A minibinder against the Hpt domain-containing protein of Chitinophagaceae bacterium

The surface this binder covers is a mostly helical face of the Hpt domain-containing protein from Chitinophagaceae bacterium. Methionine, phenylalanine, leucine and isoleucine side chains make up a hydrophobic patch, with serines, threonines and a few charged residues alongside. The binder is a helical miniprotein of 73 residues. All structures and binding outcomes here are computed predictions, not measurements.

Target sequence: MMGTLEKLYDLTMVETISGGDMGFITKMVQLFNDTMPKNLTDLQEALKAENWEMVGKHAHKMKSTIDSMGITALKDDIRAIEHGGKNKSNVESIPALVDNVANVLGQCISQLKKDFNL

Starting binder sequence: DEEDDEEDEFDIMLIKFLIRRVESSPKEERRELMEAAIMFLELFEDEDSEEVQELREELKEYLEEFIEEDEED

The two are predicted to dock like this:
């Protein structure tokens, strides 16, 4: 909607690391779109199994990629999932957090596909 | 062969590209690269992956060499 003009990602870090190499940036975007859904599925399966250690580990791995791609809308949620899983604290809030992560990642992937003609 | 696909993760590809740039960078680009590399290393400081940790250490050694050379001049 009107929010579709608002980008959910910020590629400043990837651009800085790559020196603006659009071939590499596009490859990183494609890799993000190809791997993040698998990471999300693993997180969701760990949650369904109530395997809190794995919930924390999967969130931790997703956190670094989310930060690298500048997806600040998920910065707090992914950390809350990670810490909640590692510490087994506030675990009843984790399903809603994971649902929000899934929603925002889906929108971000759609934006990246459109913006990079994937 | 499919196991190789699992090792080409986002973080690993980004780190390897950064190491290559640091390795071949002219001195005038080093400051910006060092800032990006330091930020990147802090994001992955507690990564469990052995491969990521090895690449982090390699990058850290390059950065320390760059800092030492820069200070001497």
């Amino acid at each position: 909607m009107m929010g579709t003009l608002e980008k959910l990602y910020d590629l400043t870090m990837v651009e800085t690391i790559s020196g603006g190499d659009m071939g590499f940036i596009t490859k990183m975007v494609q890799l993000f779109n190809d791997t993040m859904p698998k990471n999300l599925t693993d997180l969701q399966e760990a949650l369904k199994a109530e395997n809190w250690e794995m919930v924390g580990k999967h969130a931790h791995k997703m956190k670094s990629t989310i930060d690298s791609m500048g997806i600040t809308a998920l910065k707090d949620d992914i950390r809350a999932i990670e810490h909640g899983g590692k510490n087994k604290s506030n675990v009843e809030s984790i399903p809603a957090l994971v649902d929000n992560v899934a929603n925002v990642l889906g929108q971000c992937i759609s934006q990246l596909k459109k913006d990079f003609n994937l | 062969d499919e196991e190789d696909d699992e090792e080409d993760e986002f973080d690993i590809m980004l780190i390897k590209f950064l190491i290559r740039r640091v390795e071949s960078s002219p001195k005038e680009e080093r400051r910006e690269l060092m800032e990006a590399a330091i930020m990147f290393l802090e994001l992955f400081e507690d990564e469990d992956s052995e491969e990521v940790q090895e690449l982090r250490e390699e990058l850290k050694e390059y950065l320390e060499e760059f800092i030492e050379e820069d200070e001497e001049d």

At the start, binder helix 1 supplies most of the interface. Its F10 sits among target M28, L31, F32, T65, S68 and M69, and its D11 hydrogen-bonds to target S64 and T65. Binder M13, L14, F17 and L18 cover the patch around target I17, F24 and M28, and binder R21 reaches the target backbone. From helix 2, F40, L43 and F44 together touch target M13, I17, S64 and D67. Each step mutates the best design so far, called the incumbent, and is judged against it. Mutations always refer to the binder.

1. D1S changes the binder's first residue, a loop aspartate with no lasting target contact. Predicted binding goes up, and the variant becomes the incumbent. The serine makes no lasting contact either, so the interface does not explain the gain.

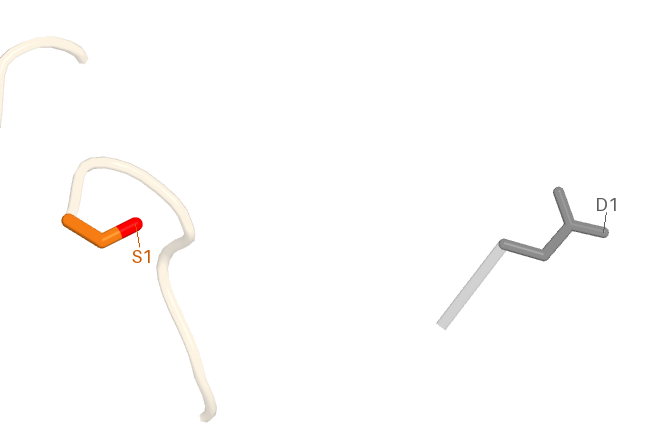
D1S, with the old binder overlaid on the new pose, the old side chain gray and the new one orange; target residues, blue in close-ups, are too distant to be drawn here. The close-ups each come from a single predicted structure, whose polar contacts are dashed; a bond that most other predictions lack is treated as absent in the text.

2. M13L and R21H both fall in helix 1. Binder M13 rests on target K27 and M28, while R21 hydrogen-bonds to the backbone of target T16 and I17 and touches S18. Applied to this binder, the pair is predicted to be strongly detrimental to binding, and it is dropped. The variant cannot be placed on the target with confidence. Histidine may be too short to reproduce the arginine's hydrogen bonds, but this step does not separate the two mutations.

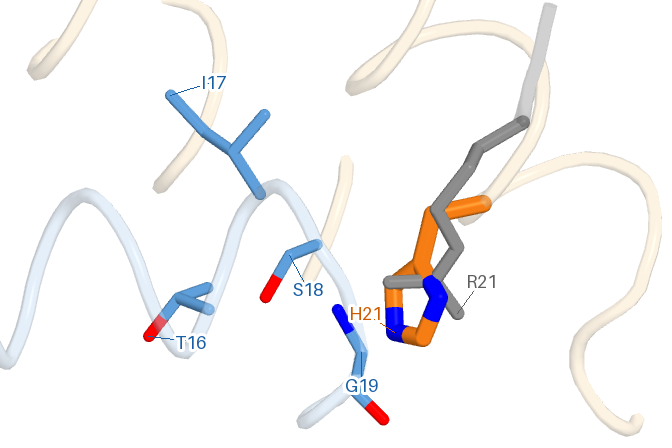
R21H, with the variant overlaid on the earlier design's pose, beside target T16, I17, S18 and G19.

3. E7D, F17K, F44L and E47S come together. In helix 1, E7 lies near the like-charged target D42, and F17 lies against target S18 and F24. In helix 2, F44 touches target S64, and the loop residue E47 grazes target H60. Introduced into the incumbent, the set produces a large predicted loss in binding and is not kept. No reliable bound arrangement emerges. Trading an interface ring for a charge at position 17 is the sharpest chemical change, though any of the four could contribute.

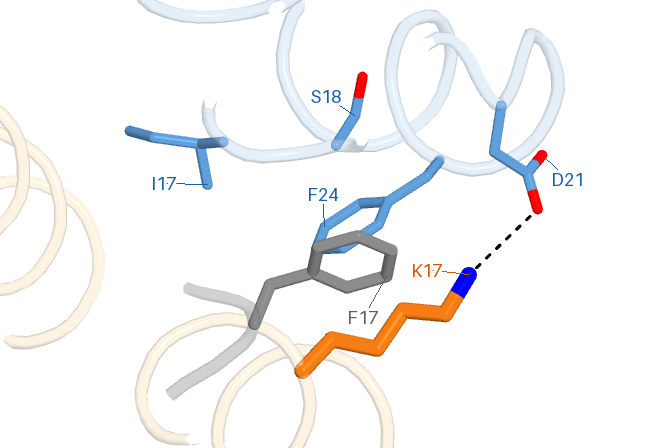
F17K with target I17, S18, D21 and F24.

4. E6A replaces a helix 1 glutamate that has no regular target partner, and R21H replaces the arginine bonded to the backbone of target T16 and I17. For predicted binding, the combination is strongly detrimental, and the incumbent stands. The binder's placement is again uncertain. R21H is shared with step 2, which suggests that this incumbent depends on the arginine.

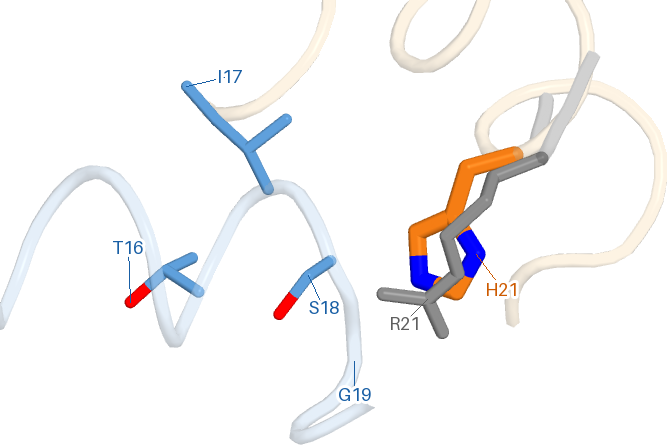
R21H next to target T16, I17, S18 and G19.

5. E7D shortens the helix 1 glutamate near target D42, and L43I reshapes a helix 2 leucine that touches target M13 and D67. Modelled binding stays about where it was, so neither is carried forward. Binder D7 forms a salt bridge with target K61, and I43 lies against target S64 and D67. Both mutations conserve side-chain character, which may be why contacts shift without a net benefit.

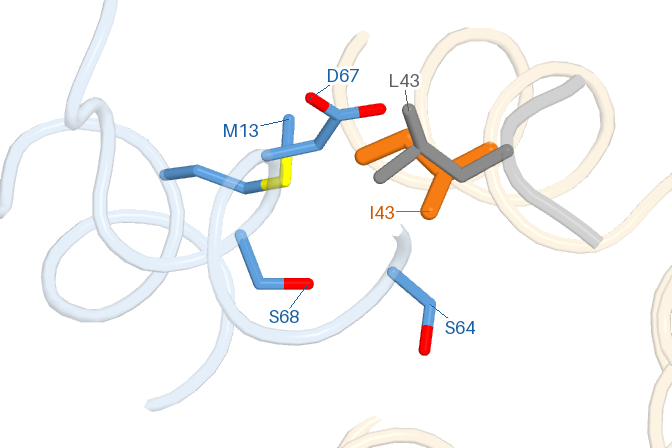
L43I among target M13, S64, D67 and S68.

6. M13L alters the helix 1 methionine on target K27 and M28, and D48H alters a loop aspartate without a stable target contact. The pair is predicted to be neutral for binding, and the incumbent remains. Binder L13 keeps only target M28. Binder F17, R21 and E47 pick up contacts with target D21, G19 and H60 respectively, while F10 loses target F32. Leucine appears tolerable at position 13, pointing further toward R21H as the trouble in step 2.

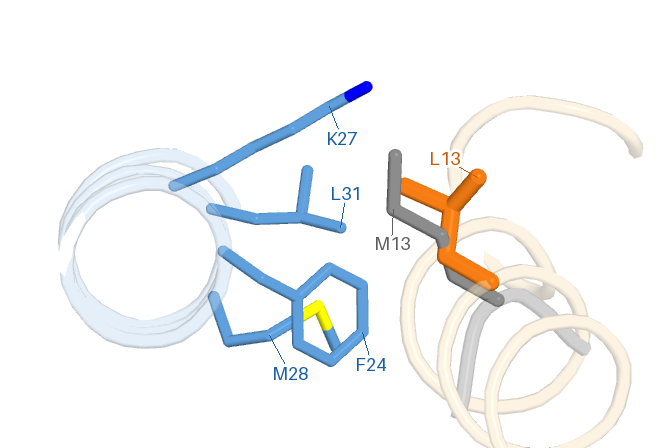
M13L with target F24, K27, M28 and L31.

7. F17K, by itself, replaces the helix 1 ring that lies against target S18 and F24. In the incumbent it produces a large loss in computed binding and is discarded. With no dependable model of the complex, there are no contacts to show why. Lysine is apparently hard to accommodate in this version of the interface, and it would be enough to account for step 3.

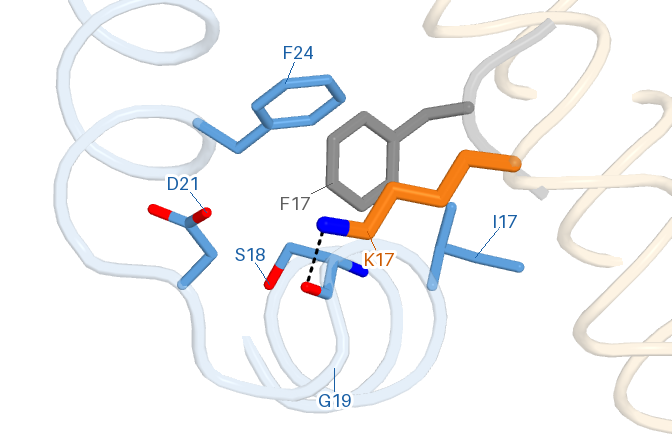
F17K beside target I17, S18, G19, D21 and F24.

8. M39Q and L43K make two helix 2 positions polar. Both old residues touch target M13, and L43 also meets target D67. For binding to the target, the pair is predicted to be neutral, and it is not adopted. Binder Q39 still touches target M13, while K43 hydrogen-bonds to target S68 and the backbone of S64. These polar contacts may offset the loss of the leucine's packing.

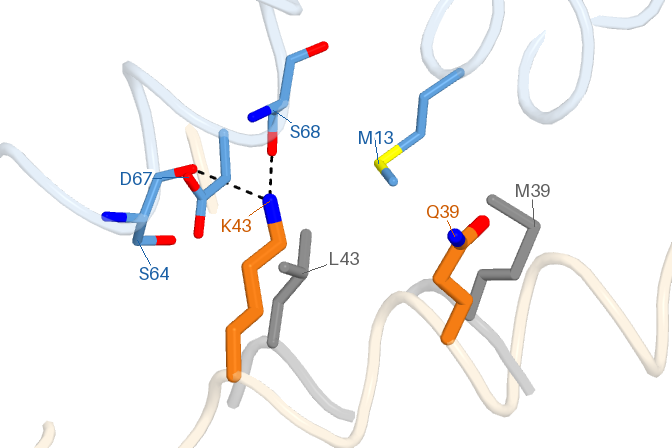
L43K and M39Q with target M13, S64, D67 and S68.

9. E7L removes the helix 1 charge near target D42, and M13W enlarges the residue resting on target K27 and M28. Predicted binding goes down sharply, leaving the incumbent in place. The variant finds no convincing position on the target. Since methionine and leucine both fit at binder position 13, tryptophan may be too bulky, although E7L cannot be excluded.

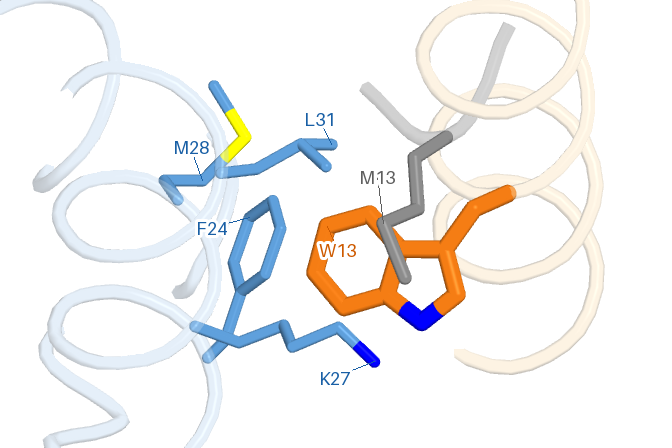
M13W against target F24, K27, M28 and L31.

10. E42K and F44L lie in helix 2, where E42 has no persistent target contact and F44 touches target S64. Applied to this binder, they are predicted to be beneficial, and both enter the incumbent. K42 remains free of the target, and L44 only brushes target S64, which binder L43 and E47 now contact. Binder E7 is no longer near target D42, and F10 loses target F32. The smaller residue may let its neighbours settle around target S64, or the lysine may ease repulsion within a very acidic binder.

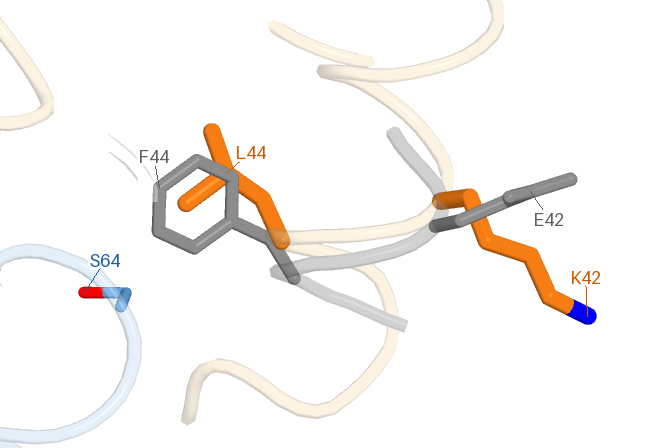
F44L and E42K with target S64.

11. D8A removes a helix 1 aspartate with no consistent target partner, and M13L replaces the methionine on target K27 and M28. Introduced into the incumbent, they produce a predicted gain in binding and are carried forward. A8 makes no lasting contact, and L13 touches only target M28. Alanine favors a helix more than aspartate does, which could steady helix 1, but neither mutation is tested alone.

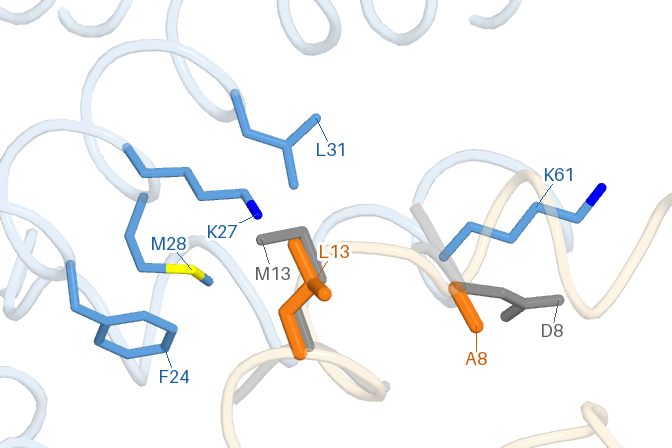
M13L and D8A with target F24, K27, M28, L31 and K61.

12. E9D shortens a helix 1 glutamate lying on target L31, and F17L replaces the ring that now touches target S18, D21 and F24. For modelled binding, the pair is detrimental, and it is set aside. D9 hardly reaches target L31, while L17 meets target I17, S18 and F24. Binder E7 also loses its packing against target K61, and L43 against target S64. Because the leucine stays engaged, these scattered losses may matter as much as removing the ring.

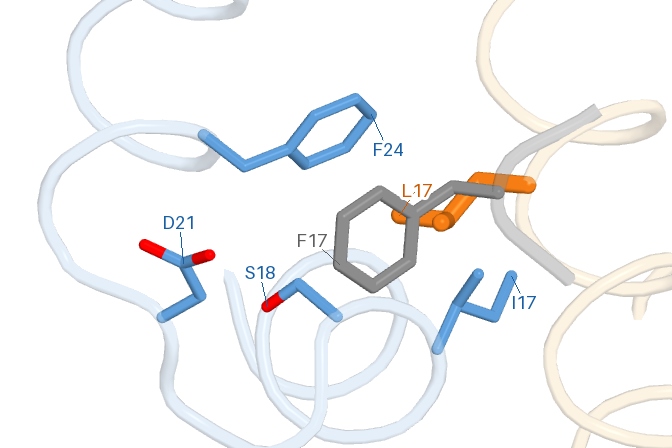
F17L with target I17, S18, D21 and F24.

13. F10I and F17A remove two rings from helix 1. F10 sits among target M28, L31, T65, S68 and M69, and F17 covers target S18, D21 and F24. Computed binding falls steeply, and the incumbent holds. I10 touches target M28, L31 and F32 but no longer T65, S68 or M69, and A17 retains only target F24. Binder L14 gains target M28, while R21 loses its bond to the backbone of target I17. A likely cause is that isoleucine cannot span the two stretches of target helix that F10 bridges.

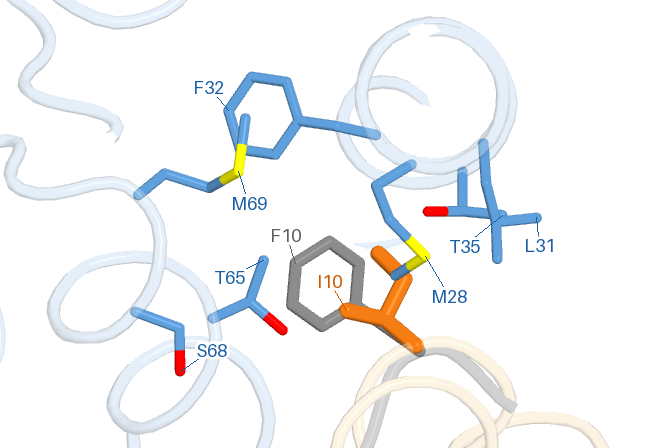
F10I among target M28, L31, F32, T35, T65, S68 and M69.

14. L18F enlarges the helix 1 leucine on target I17. It comes with R21H, at the arginine that bonds to the backbone of target T16 and I17 and touches S18 and G19. Together they are predicted to be strongly detrimental to binding, and neither is kept. No trustworthy bound structure results. R21H is again a suspect in this setting, though a ring at position 18 could also crowd target I17.

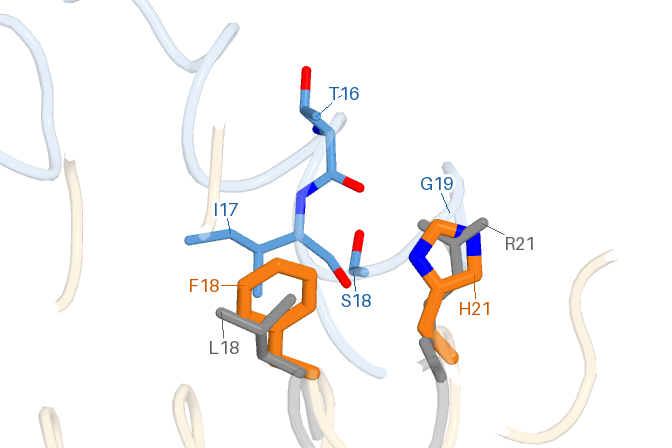
R21H and L18F near target T16, I17, S18 and G19.

15. F17A trims the helix 1 ring on target S18, D21 and F24, and L43I changes the helix 2 leucine on target M13, S64 and D67. In the incumbent they produce a gain in predicted binding, and both are retained. I43 keeps the leucine's partners, A17 touches only target F24, and R21 loses its bond to the backbone of target I17. These contacts do not explain the gain. The ring at position 17 does appear dispensable here, which makes F10I the likelier cause of the loss in step 13.

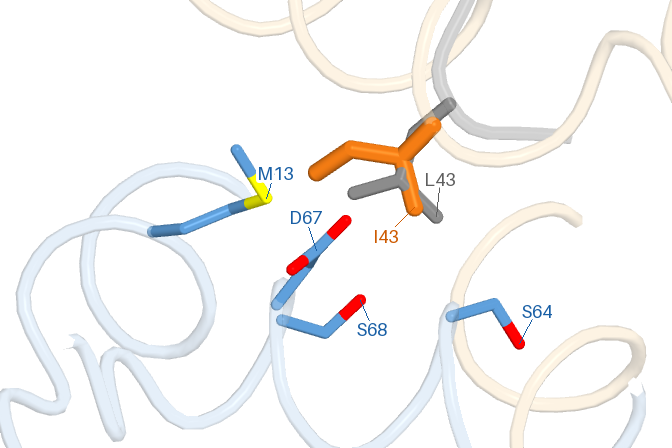
L43I beside target M13, S64, D67 and S68.

16. E7Q neutralizes the helix 1 glutamate now salt-bridged to target K61, and E47R reverses the charge of a loop residue hydrogen-bonded to target S64. For binding, the pair is predicted to be neutral, and the incumbent is unchanged. Q7 hydrogen-bonds to target N39 and still touches K61, which binder R47 also meets. Binder L14 gains target M28, and D48 gains target H60. The new contacts seem to do no more than replace those given up.

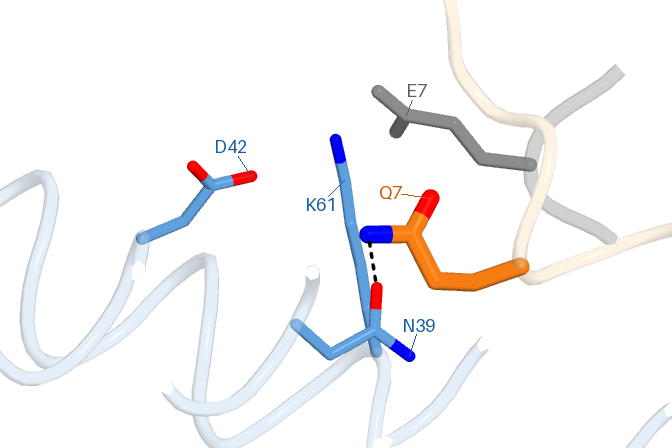
E7Q with target N39, D42 and K61.

17. A17K, R21H, F40L and E50K span three helices. In helix 1, A17 touches target F24, while R21 bonds to the backbone of target T16 and touches S18 and G19. F40 in helix 2 lies on target M13 and I17, and E50 in helix 3 has no lasting contact. Applied to this binder, the set is predicted to be beneficial, and all four join the incumbent. K17 lies along target I17, S18 and F24 and forms a salt bridge with target D21. H21 hydrogen-bonds to the backbone of target I17, L40 only skims target M13, I17 and S68, and K50 has no regular partner. Lysine can suit this site by laying its hydrocarbon stem on the patch and offering its charge to the aspartate. Yet K17 and H21 both appear in earlier heavy losses, so their surroundings probably matter. The smaller L40 may give them room to settle, but mutations adopted since then could also be responsible.

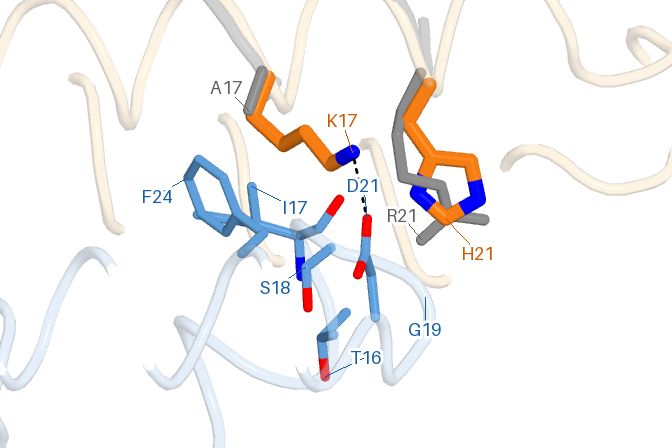
R21H and A17K with target T16, I17, S18, G19, D21 and F24.

18. K16Q changes a helix 1 lysine with no stable target contact, and D48H changes the loop aspartate that now grazes target H60. Predicted binding goes down by a wide margin, and both are dropped. Neither new residue holds a target contact. Binder E7 loses its salt bridge with target K61, and L14 loses target V14, so the effect is probably indirect.

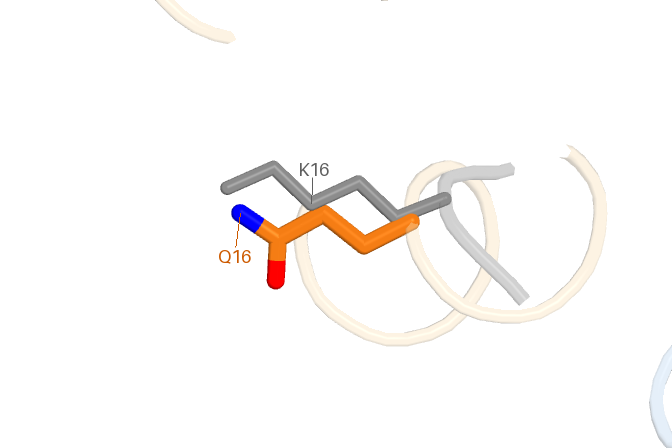
K16Q, with no target residue near enough to be drawn.

19. D48H alone replaces the loop aspartate that lightly touches target H60. Introduced into the incumbent, it produces a large predicted loss in binding and is not kept. H48 has no lasting target contact, and binder D46 loses its backbone hydrogen bond to target H60, although K17 gains packing against target D21. This mutation could account for step 18. The aspartate may help position the loop near target H60, a role it perhaps lacks in step 6, where it has no stable target contact and the same mutation is tolerated alongside M13L.

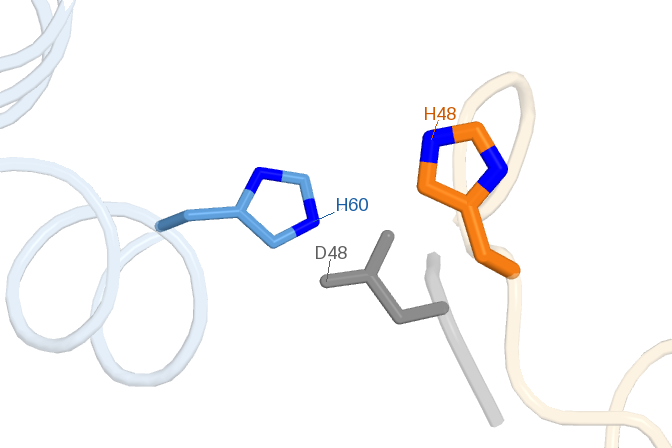
D48H with target H60.

The best design overall comes from step 17 and is predicted to bind far better than the start, with a confidently modelled interface. Relative to the start, it carries D1S, D8A, M13L, F17K (by way of alanine), R21H, F40L, E42K, L43I, F44L and E50K.

Final binder sequence: SEEDDEEAEFDILLIKKLIRHVESSPKEERRELMEAAIMLLKILEDEDSKEVQELREELKEYLEEFIEEDEED

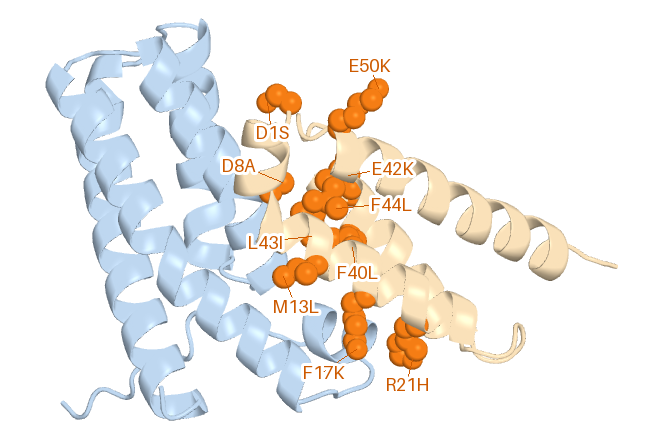
The whole final complex, with the target pale blue, the binder pale orange and the side chains that differ from the start as orange spheres.

Against this target, the predictions favor a helix that lays hydrophobic side chains along the patch and polar ones at its edges. Binder F10 appears central, reaching from target M28 and L31 across to T65, S68 and M69. Medium-sized hydrophobic residues at binder positions 13, 14 and 18 cover target M28, V14, I17 and F24. Binder D11, which is never varied, hydrogen-bonds to target S64, and E7 pairs with target K61, although aspartate and glutamine also seem acceptable at position 7.

Binder positions 17 and 21 depend on context. The favored design has a lysine reaching target D21 and a histidine bonding to the backbone of target I17, but these succeed only together, in a binder that also carries F40L and E50K. Otherwise the predictions prefer arginine at 21, with phenylalanine at 17 or alanine accompanied by L43I. On helix 2, M39 and I43 cover target M13 and tolerate polar replacements, and neither position 40 nor 44 needs a ring. In the following loop, the favored design keeps D46, which meets target H60 and K63, and D48 beside it.

The predictions argue most directly against histidine at binder position 48 in the final interface, and against lysine at 17 as a lone change to the early one. Isoleucine at 10, tryptophan at 13 and phenylalanine at 18 also look best avoided, though each is seen only alongside another mutation.